Side-chain swaps in a nanobody against a helix-turn-helix protein

The target, an HTH domain-containing protein from Bacteroidota, possibly one domain of it: MTTDIFDRIRRIDLLIRMKGTGTAAELAERLGISRAQVYEYINLMKGLGAPIKYCKYRQSYFYNEEGKFYTCFIHKDAAVLEIPQLHD

The starting nanobody: QVQLQESGGGLVQAGGSLRLSCAASGGTISTYNMGWFRQAPGKEREFVAASLSGDGSAYYADSVRGRFTISRDNAKNTVYLEMNSLKPEDTAVYYCAASDSDGGTLTEPDDYDFWGQGTQVTVSS

In silico complex, binder last:
Amino acid sequence: MTTDIFDRIRRIDLLIRMKGTGTAAELAERLGISRAQVYEYINLMKGLGAPIKYCKYRQSYFYNEEGKFYTCFIHKDAAVLEIPQLHD
Amino acid sequence: QVQLQESGGGLVQAGGSLRLSCAASGGTISTYNMGWFRQAPGKEREFVAASLSGDGSAYYADSVRGRFTISRDNAKNTVYLEMNSLKPEDTAVYYCAASDSDGGTLTEPDDYDFWGQGTQVTVSS
Repeated sequence: MTTDIFDRIRRIDLLIRMKGTGTAAELAERLGISRAQVYEYINLMKGLGAPIKYCKYRQSYFYNEEGKFYTCFIHKDAAVLEIPQLHD
Repeated sequence: QVQLQESGGGLVQAGGSLRLSCAASGGTISTYNMGWFRQAPGKEREFVAASLSGDGSAYYADSVRGRFTISRDNAKNTVYLEMNSLKPEDTAVYYCAASDSDGGTLTEPDDYDFWGQGTQVTVSS
């Protein structure tokens, strides 16, 4: 389904923030996708500005800078208002 | 443990082609994620192409997609970078890299543990 892509990005984002993704193969198994697709999602998220790195000791992806990935429409007046927090 | 040696660089006219080779020893390339990076004078080392361990899925930087091809020859324990339609902007030292880790993003130098010495590619206008 087309919504599966956004659901996968949100799940990956949550796991990255918790430093609990596992290796690329483990993340692939958890998401029900291929290893190649994991690398594609990770690099898609990086291309959208997420500062994703990988820690060999923790065997997890993590964000190199504080932040979270949003999947929402941002109103043009958002520069004057606080952006709503997304909740799991 | 694995040692990598690049070859095949040189001087070529714009629009020309080169094939770089990366011969591996002390390890079997089939178990490694393999990558090519390049570094031009005054610039940071940048991702060019990668091939995943296992199925060999290839990934390319946007700047080389459609012009460069990464491939493997497991019998010769060698990775290749075929470079076509070369441009002066492709001038750089090209590095072969390997990682036995099942992680990283493929596109960052920090994702790779083993590196070759590099081979110079110069594309004249």

The site on the target combined helical residues, including Ala24, Arg35, Ala36, Tyr39 and Lys46, with strand residues such as Ile52, Tyr54 and Tyr61, and the loop residues Thr23 and Lys56. The nanobody, our binder, initially met it with CDR2 and CDR3. Numbering runs sequentially along each chain, without an antibody scheme.

All structures and changes in binding described here were predicted, and none was measured. Each candidate was built from the best design so far, called the reference, and compared with it.

The first candidate combined D102L and G103K in CDR3, and it ranked far worse than the start. The binder's Asp102 had hydrogen-bonded to the target's Thr23, Ala24 and Ala25 and formed a salt bridge with Arg35, while the Gly103 backbone bonded to Tyr39. No reliable pose emerged. Leucine's lack of polarity or lysine's bulk could have been responsible.

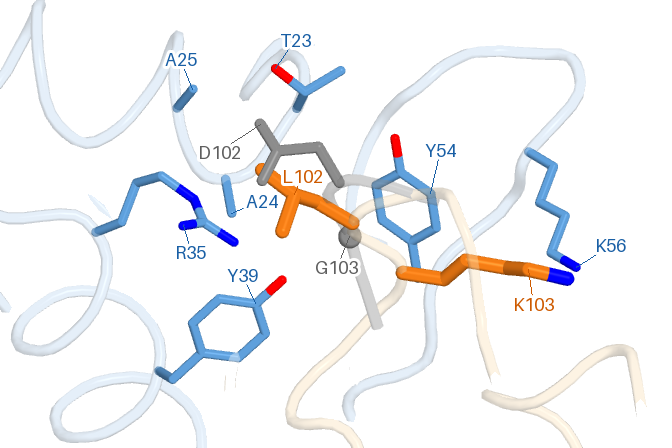
D102L and G103K laid onto the starting pose near Thr23, Arg35 and Tyr39, with old side chains gray, new ones orange and target residues blue. Each close-up shows one of several predicted models, with close polar atoms joined by dashes; the text counts only contacts that most of the models share.

With Y59F in CDR2 and E108D in CDR3, predicted affinity rose. Tyr59 had made no consistent contact, whereas phenylalanine lay against the target's Ala36, Tyr39 and Glu40. The shorter acid at 108 switched its salt bridge from the target's Lys46 to Lys53. Either swap might have helped, and both entered the reference.

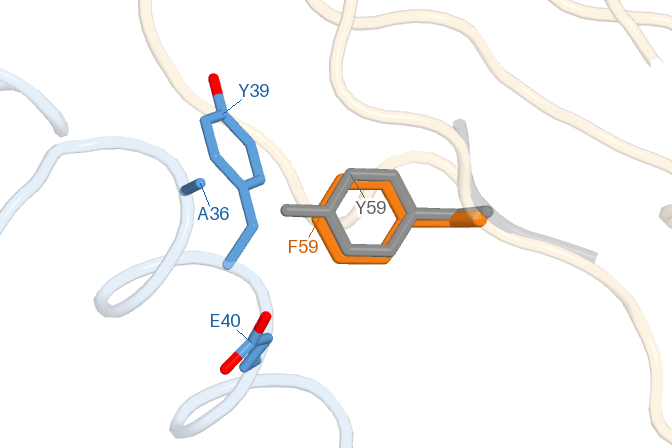
Y59F beside the target's Ala36, Tyr39 and Glu40.

L52Y, in CDR2, scored far below that reference. Leucine had rested against the target's Arg35, Ala36 and Tyr39, and tyrosine kept only the latter two. Contacts shifted in CDR3 as well, with Asp102 no longer packing against the target's Ala24. The larger ring may have disturbed how the binder sat.

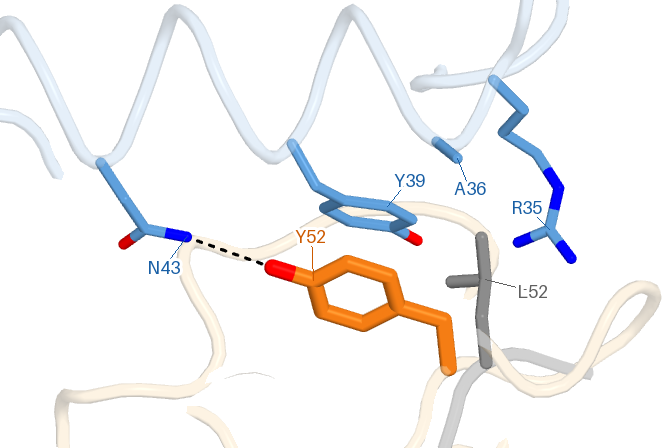
L52Y with the target's Arg35, Ala36 and Tyr39.

L52E, at the same position, was predicted to bind worse. Glutamate gained a salt bridge to the target's Arg35, but the neighboring binder residue Ser53 lost its backbone hydrogen bond to that arginine. Pairing charges apparently did not repay putting an acid where leucine had covered Ala36 and Tyr39.

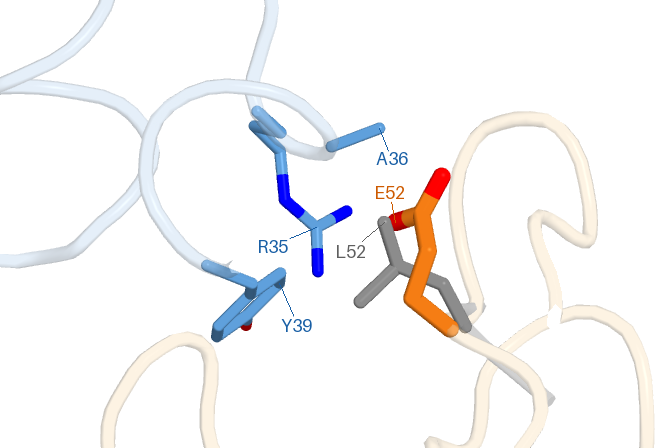
L52E with the target's Arg35, Ala36 and Tyr39.

Back in CDR3, D102T ranked about level with the reference. Threonine gave up the salt bridge to the target's Arg35 and several hydrogen bonds, but kept the backbone bond to Ala24 and added one to Tyr54. A new salt bridge from the binder's Asp100 to the target's Lys56 may have compensated. Aspartate stayed.

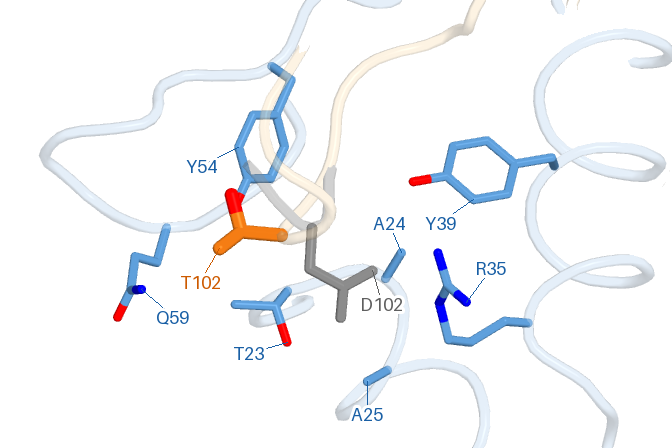
D102T near the target's Thr23, Ala24, Arg35 and Tyr54.

D102E likewise left predicted affinity about unchanged and was not kept. Despite its charge, glutamate did not pair with the target's Arg35, retaining just the packing against Thr23 and the backbone bond to Ala24. That salt bridge therefore seemed dispensable.

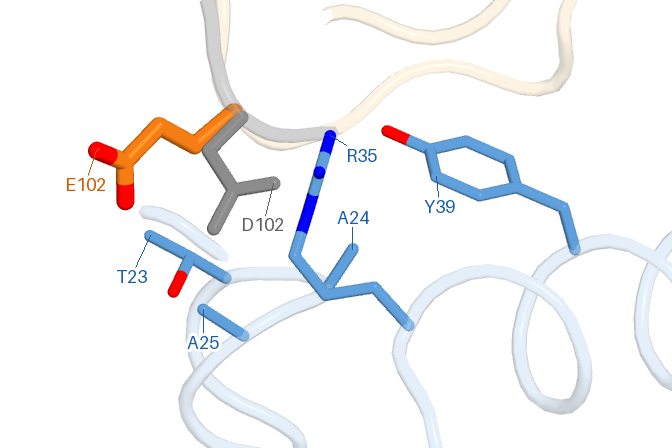
D102E near the target's Thr23, Ala24 and Arg35.

The next candidate paired L52I and F59W in CDR2 and scored about the same as the reference. Isoleucine held the target's Ala36 and Tyr39 but not Arg35, and tryptophan covered the same residues as phenylalanine. Preserving the aliphatic and aromatic character of these positions appeared tolerable, though neither swap was carried forward.

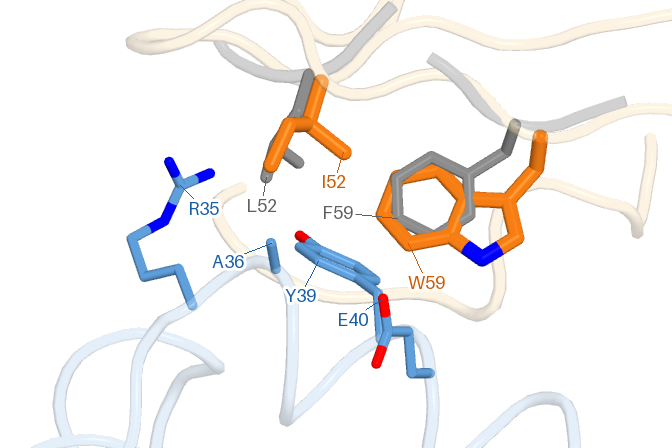
L52I and F59W by the target's Arg35, Ala36, Tyr39 and Glu40.

G103P, in CDR3, was expected to reduce affinity. Proline touched the target's Tyr54, but glycine's backbone bond to Tyr39 disappeared, and the adjacent Asp102 lost hydrogen bonds to the target's Thr23 and Ala24. Proline restricts the backbone and has no amide hydrogen, which probably suited this stretch of loop poorly.

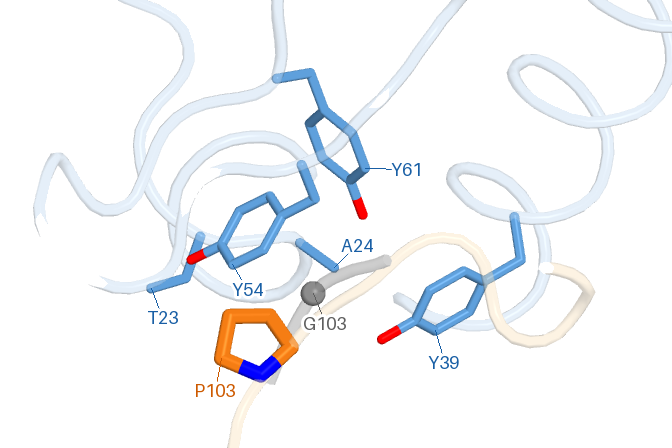
G103P near the target's Thr23, Ala24, Tyr39 and Tyr54.

F59Y in CDR2, together with D111E in CDR3, ranked worse. The restored tyrosine hydrogen-bonded to the backbone of the target's Ala36 in place of packing against it, while either acid at 111 only grazed Lys56. The binder's Thr107 also lost its bond to the target's Asn43. Phenylalanine may have been the better fit, but the second swap left that uncertain.

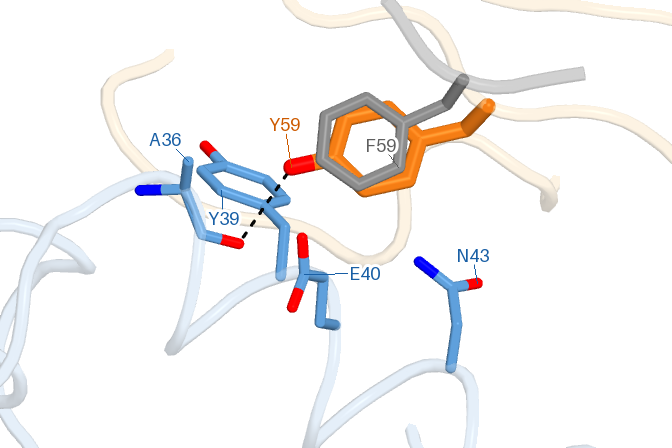
F59Y with the target's Ala36, Tyr39 and Glu40.

For F59V alone, predicted affinity fell sharply. Valine reached the target's Ala36 but neither Tyr39 nor Glu40, and Asp102 lost its hold on the target's Thr23. A new salt bridge between the binder's Arg65 and the target's Glu40 did not make up for it. Position 59 seemed to need a broad ring to span the helix surface.

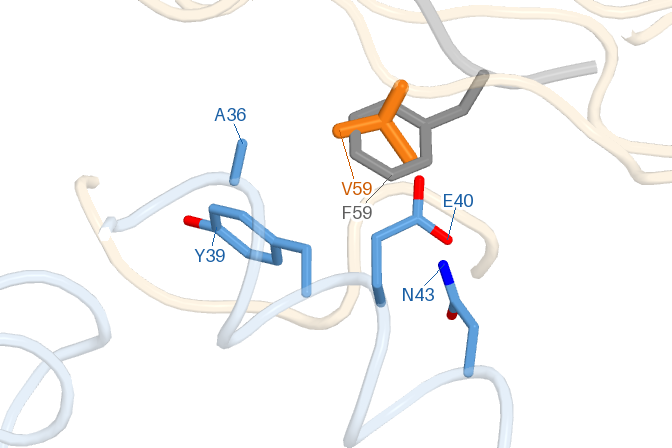
F59V with the target's Ala36, Tyr39 and Glu40.

Two CDR3 swaps, G104F and D108Q, gave a candidate that scored far below the reference. Gly104 had made a backbone bond to the target's Tyr61, and Asp108 had paired with Lys53. The new complex could not be placed with confidence, so the added ring and the lost charge both remained suspects.

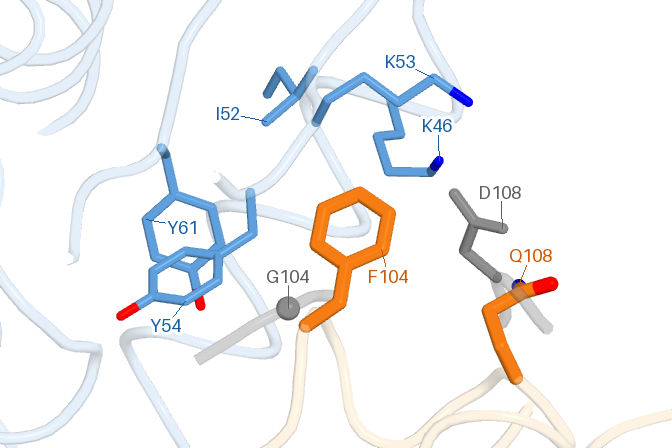
G104F and D108Q near the target's Lys53, Tyr54 and Tyr61.

D111W, further along CDR3, was predicted to bind worse. Like aspartate, tryptophan merely brushed the target's Lys56. Elsewhere, the binder's Asp102 lost its backbone bond to the target's Ala24, and Thr105 and Thr107 lost their bonds to Asn43. The large ring may have unsettled the loop without finding a surface of its own.

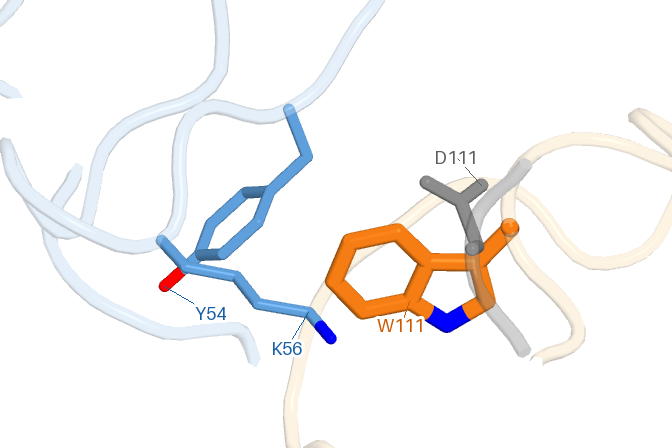
D111W near the target's Tyr54 and Lys56.

T105I, in the middle of CDR3, was expected to enhance affinity. Threonine had packed against the target's Ile42 and Lys46 and hydrogen-bonded to Asn43 and Lys46. Isoleucine instead nestled among Ile52, Tyr61 and Lys46. Burying nonpolar surface there plausibly outweighed the lost bonds, which included polar links from the binder's Thr107 and Asp110. This candidate became the reference.

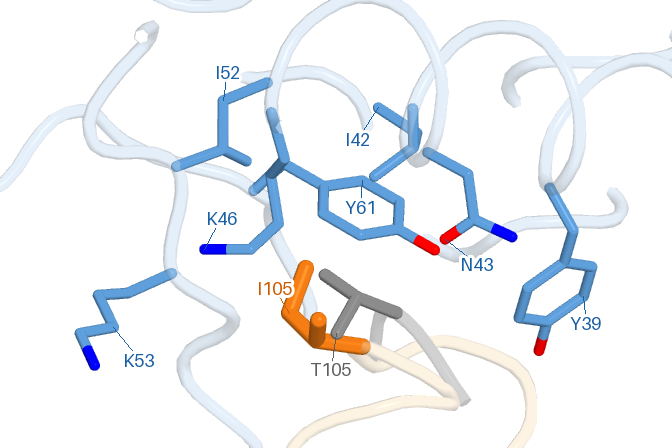
T105I among the target's Ile42, Lys46, Ile52 and Tyr61.

S101V with G104I, both in CDR3, ranked better than the new reference. Valine kept serine's contact with the target's Lys56 and added packing against Tyr54. Ile104 only skimmed the target's Tyr39, Tyr54 and Tyr61, and the backbone bond to Tyr61 now came from the binder's Gly103. Extra nonpolar cover near these rings may have helped, although the swaps were not separated. Both were carried forward.

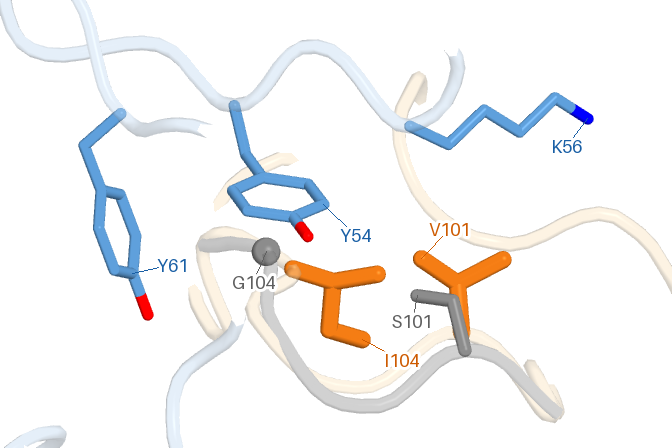
S101V and G104I by the target's Tyr54, Lys56 and Tyr61.

Combining L52M in CDR2 with G103F in CDR3 made predicted affinity fall steeply, and no dependable pose was found. Leu52 had lain against the target's Ala36 and Tyr39, while the Gly103 backbone bonded to Tyr39 and Tyr61. A ring in place of so closely held a glycine could have caused crowding, but methionine could not be cleared.

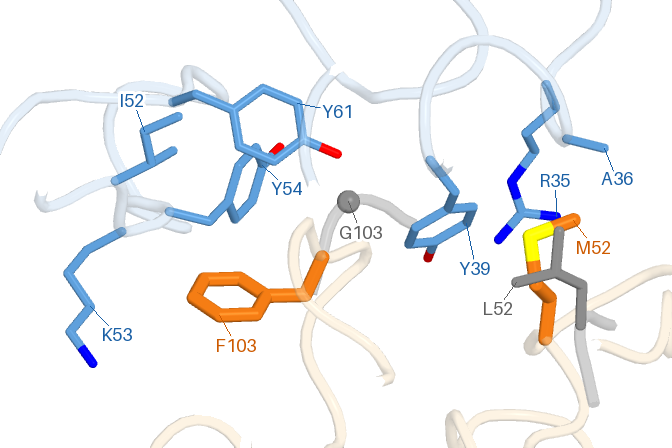
L52M and G103F near the target's Ala36, Tyr39, Tyr54 and Tyr61.

V101D, in CDR3, scored below the reference. Aspartate formed a salt bridge with the target's Lys56 but surrendered valine's packing against Tyr54 and Lys56. As at position 52, nonpolar contact appeared to be worth more than a new charge pair, perhaps because an exposed lysine is already well served by water.

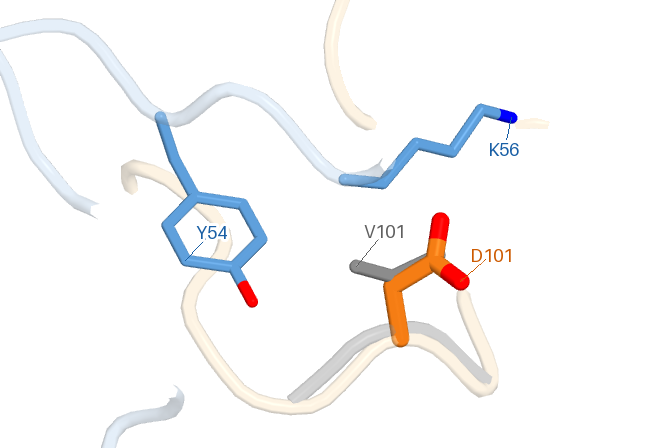
V101D beside the target's Tyr54 and Lys56.

A candidate with N33Q in CDR1 and G103A in CDR3 ranked far worse. Asn33 had hydrogen-bonded to the target's Tyr39, and the longer glutamine bonded to Arg35 instead. Alanine kept glycine's backbone bonds and added packing, yet Asp102 lost hydrogen bonds to the target's Thr23 and Tyr54. Even a methyl group may have displaced the loop, though the contacts did not settle which swap was costly.

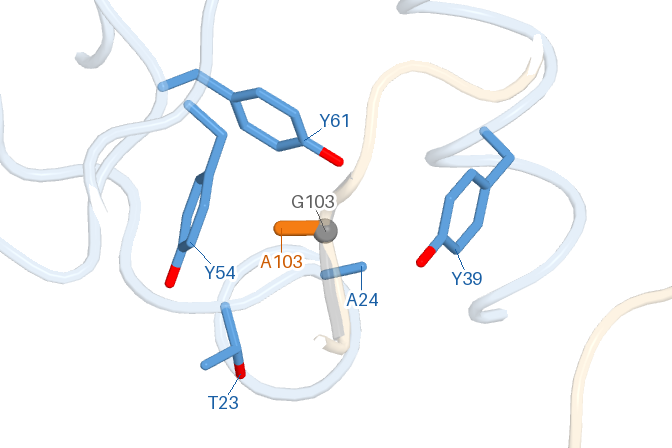
G103A among the target's Thr23, Tyr39, Tyr54 and Tyr61.

S57I and F59L, both in CDR2, were together expected to reduce affinity. Isoleucine packed against the target's Ala36, which serine had hardly reached. Leucine, however, lost phenylalanine's contacts with Tyr39 and Glu40 and only grazed Asn43, and the binder's Asn33 let go of the target's Tyr39. This agreed with a preference for a ring at 59, without isolating it.

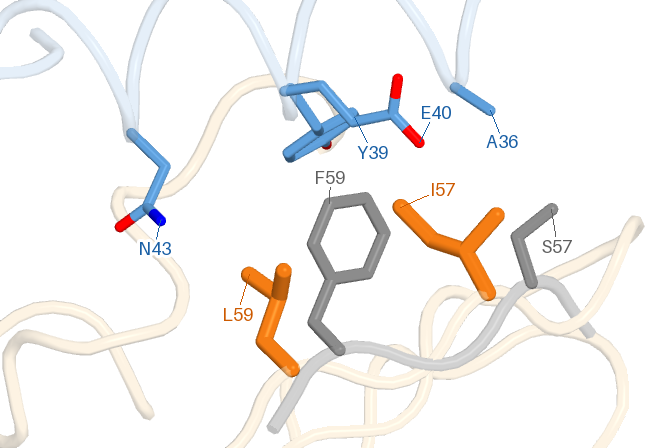
S57I and F59L by the target's Ala36, Tyr39, Glu40 and Asn43.

The best design overall carried Y59F, S101V, G104I, T105I and E108D. It ranked far better than the start, and its interface was predicted with confidence.

Its sequence: QVQLQESGGGLVQAGGSLRLSCAASGGTISTYNMGWFRQAPGKEREFVAASLSGDGSAFYADSVRGRFTISRDNAKNTVYLEMNSLKPEDTAVYYCAASDVDGIILTDPDDYDFWGQGTQVTVSS

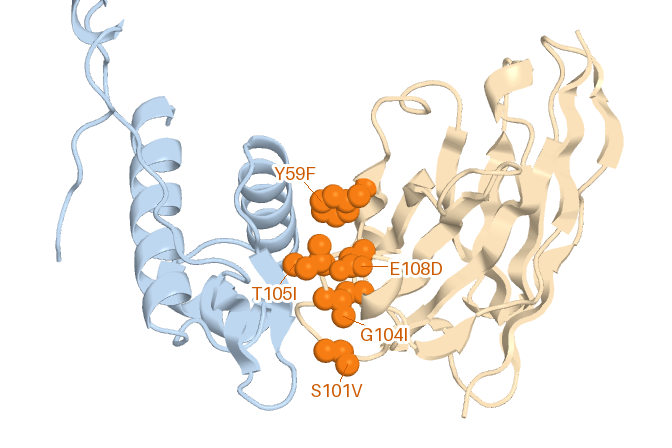
The final complex, with the target pale blue, the binder pale orange and the side chains that differ from the start as orange spheres.

So what did this target want? The predictions favored a binder that surrounded the target's Tyr39, with an aliphatic side chain at 52, an aromatic ring such as phenylalanine at 59, Leu106 alongside and a hydrogen bond from Asn33. Toward the target's strands they favored branched nonpolar residues: isoleucine at 105 against Ile52 and Tyr61, and valine at 101 against Tyr54, accompanied by isoleucine at 104. Among the binder's polar residues, Ser53 held the target's Arg35 and Asp108 paired with Lys53, while position 102 accepted aspartate, glutamate or threonine.

Glycine was the safest choice at 103, since every candidate that replaced it ranked worse, though only proline was tried alone. The predictions also argued against large rings at 52 or 111, a small side chain at 59, and trading nonpolar packing at 52 or 101 for a salt bridge.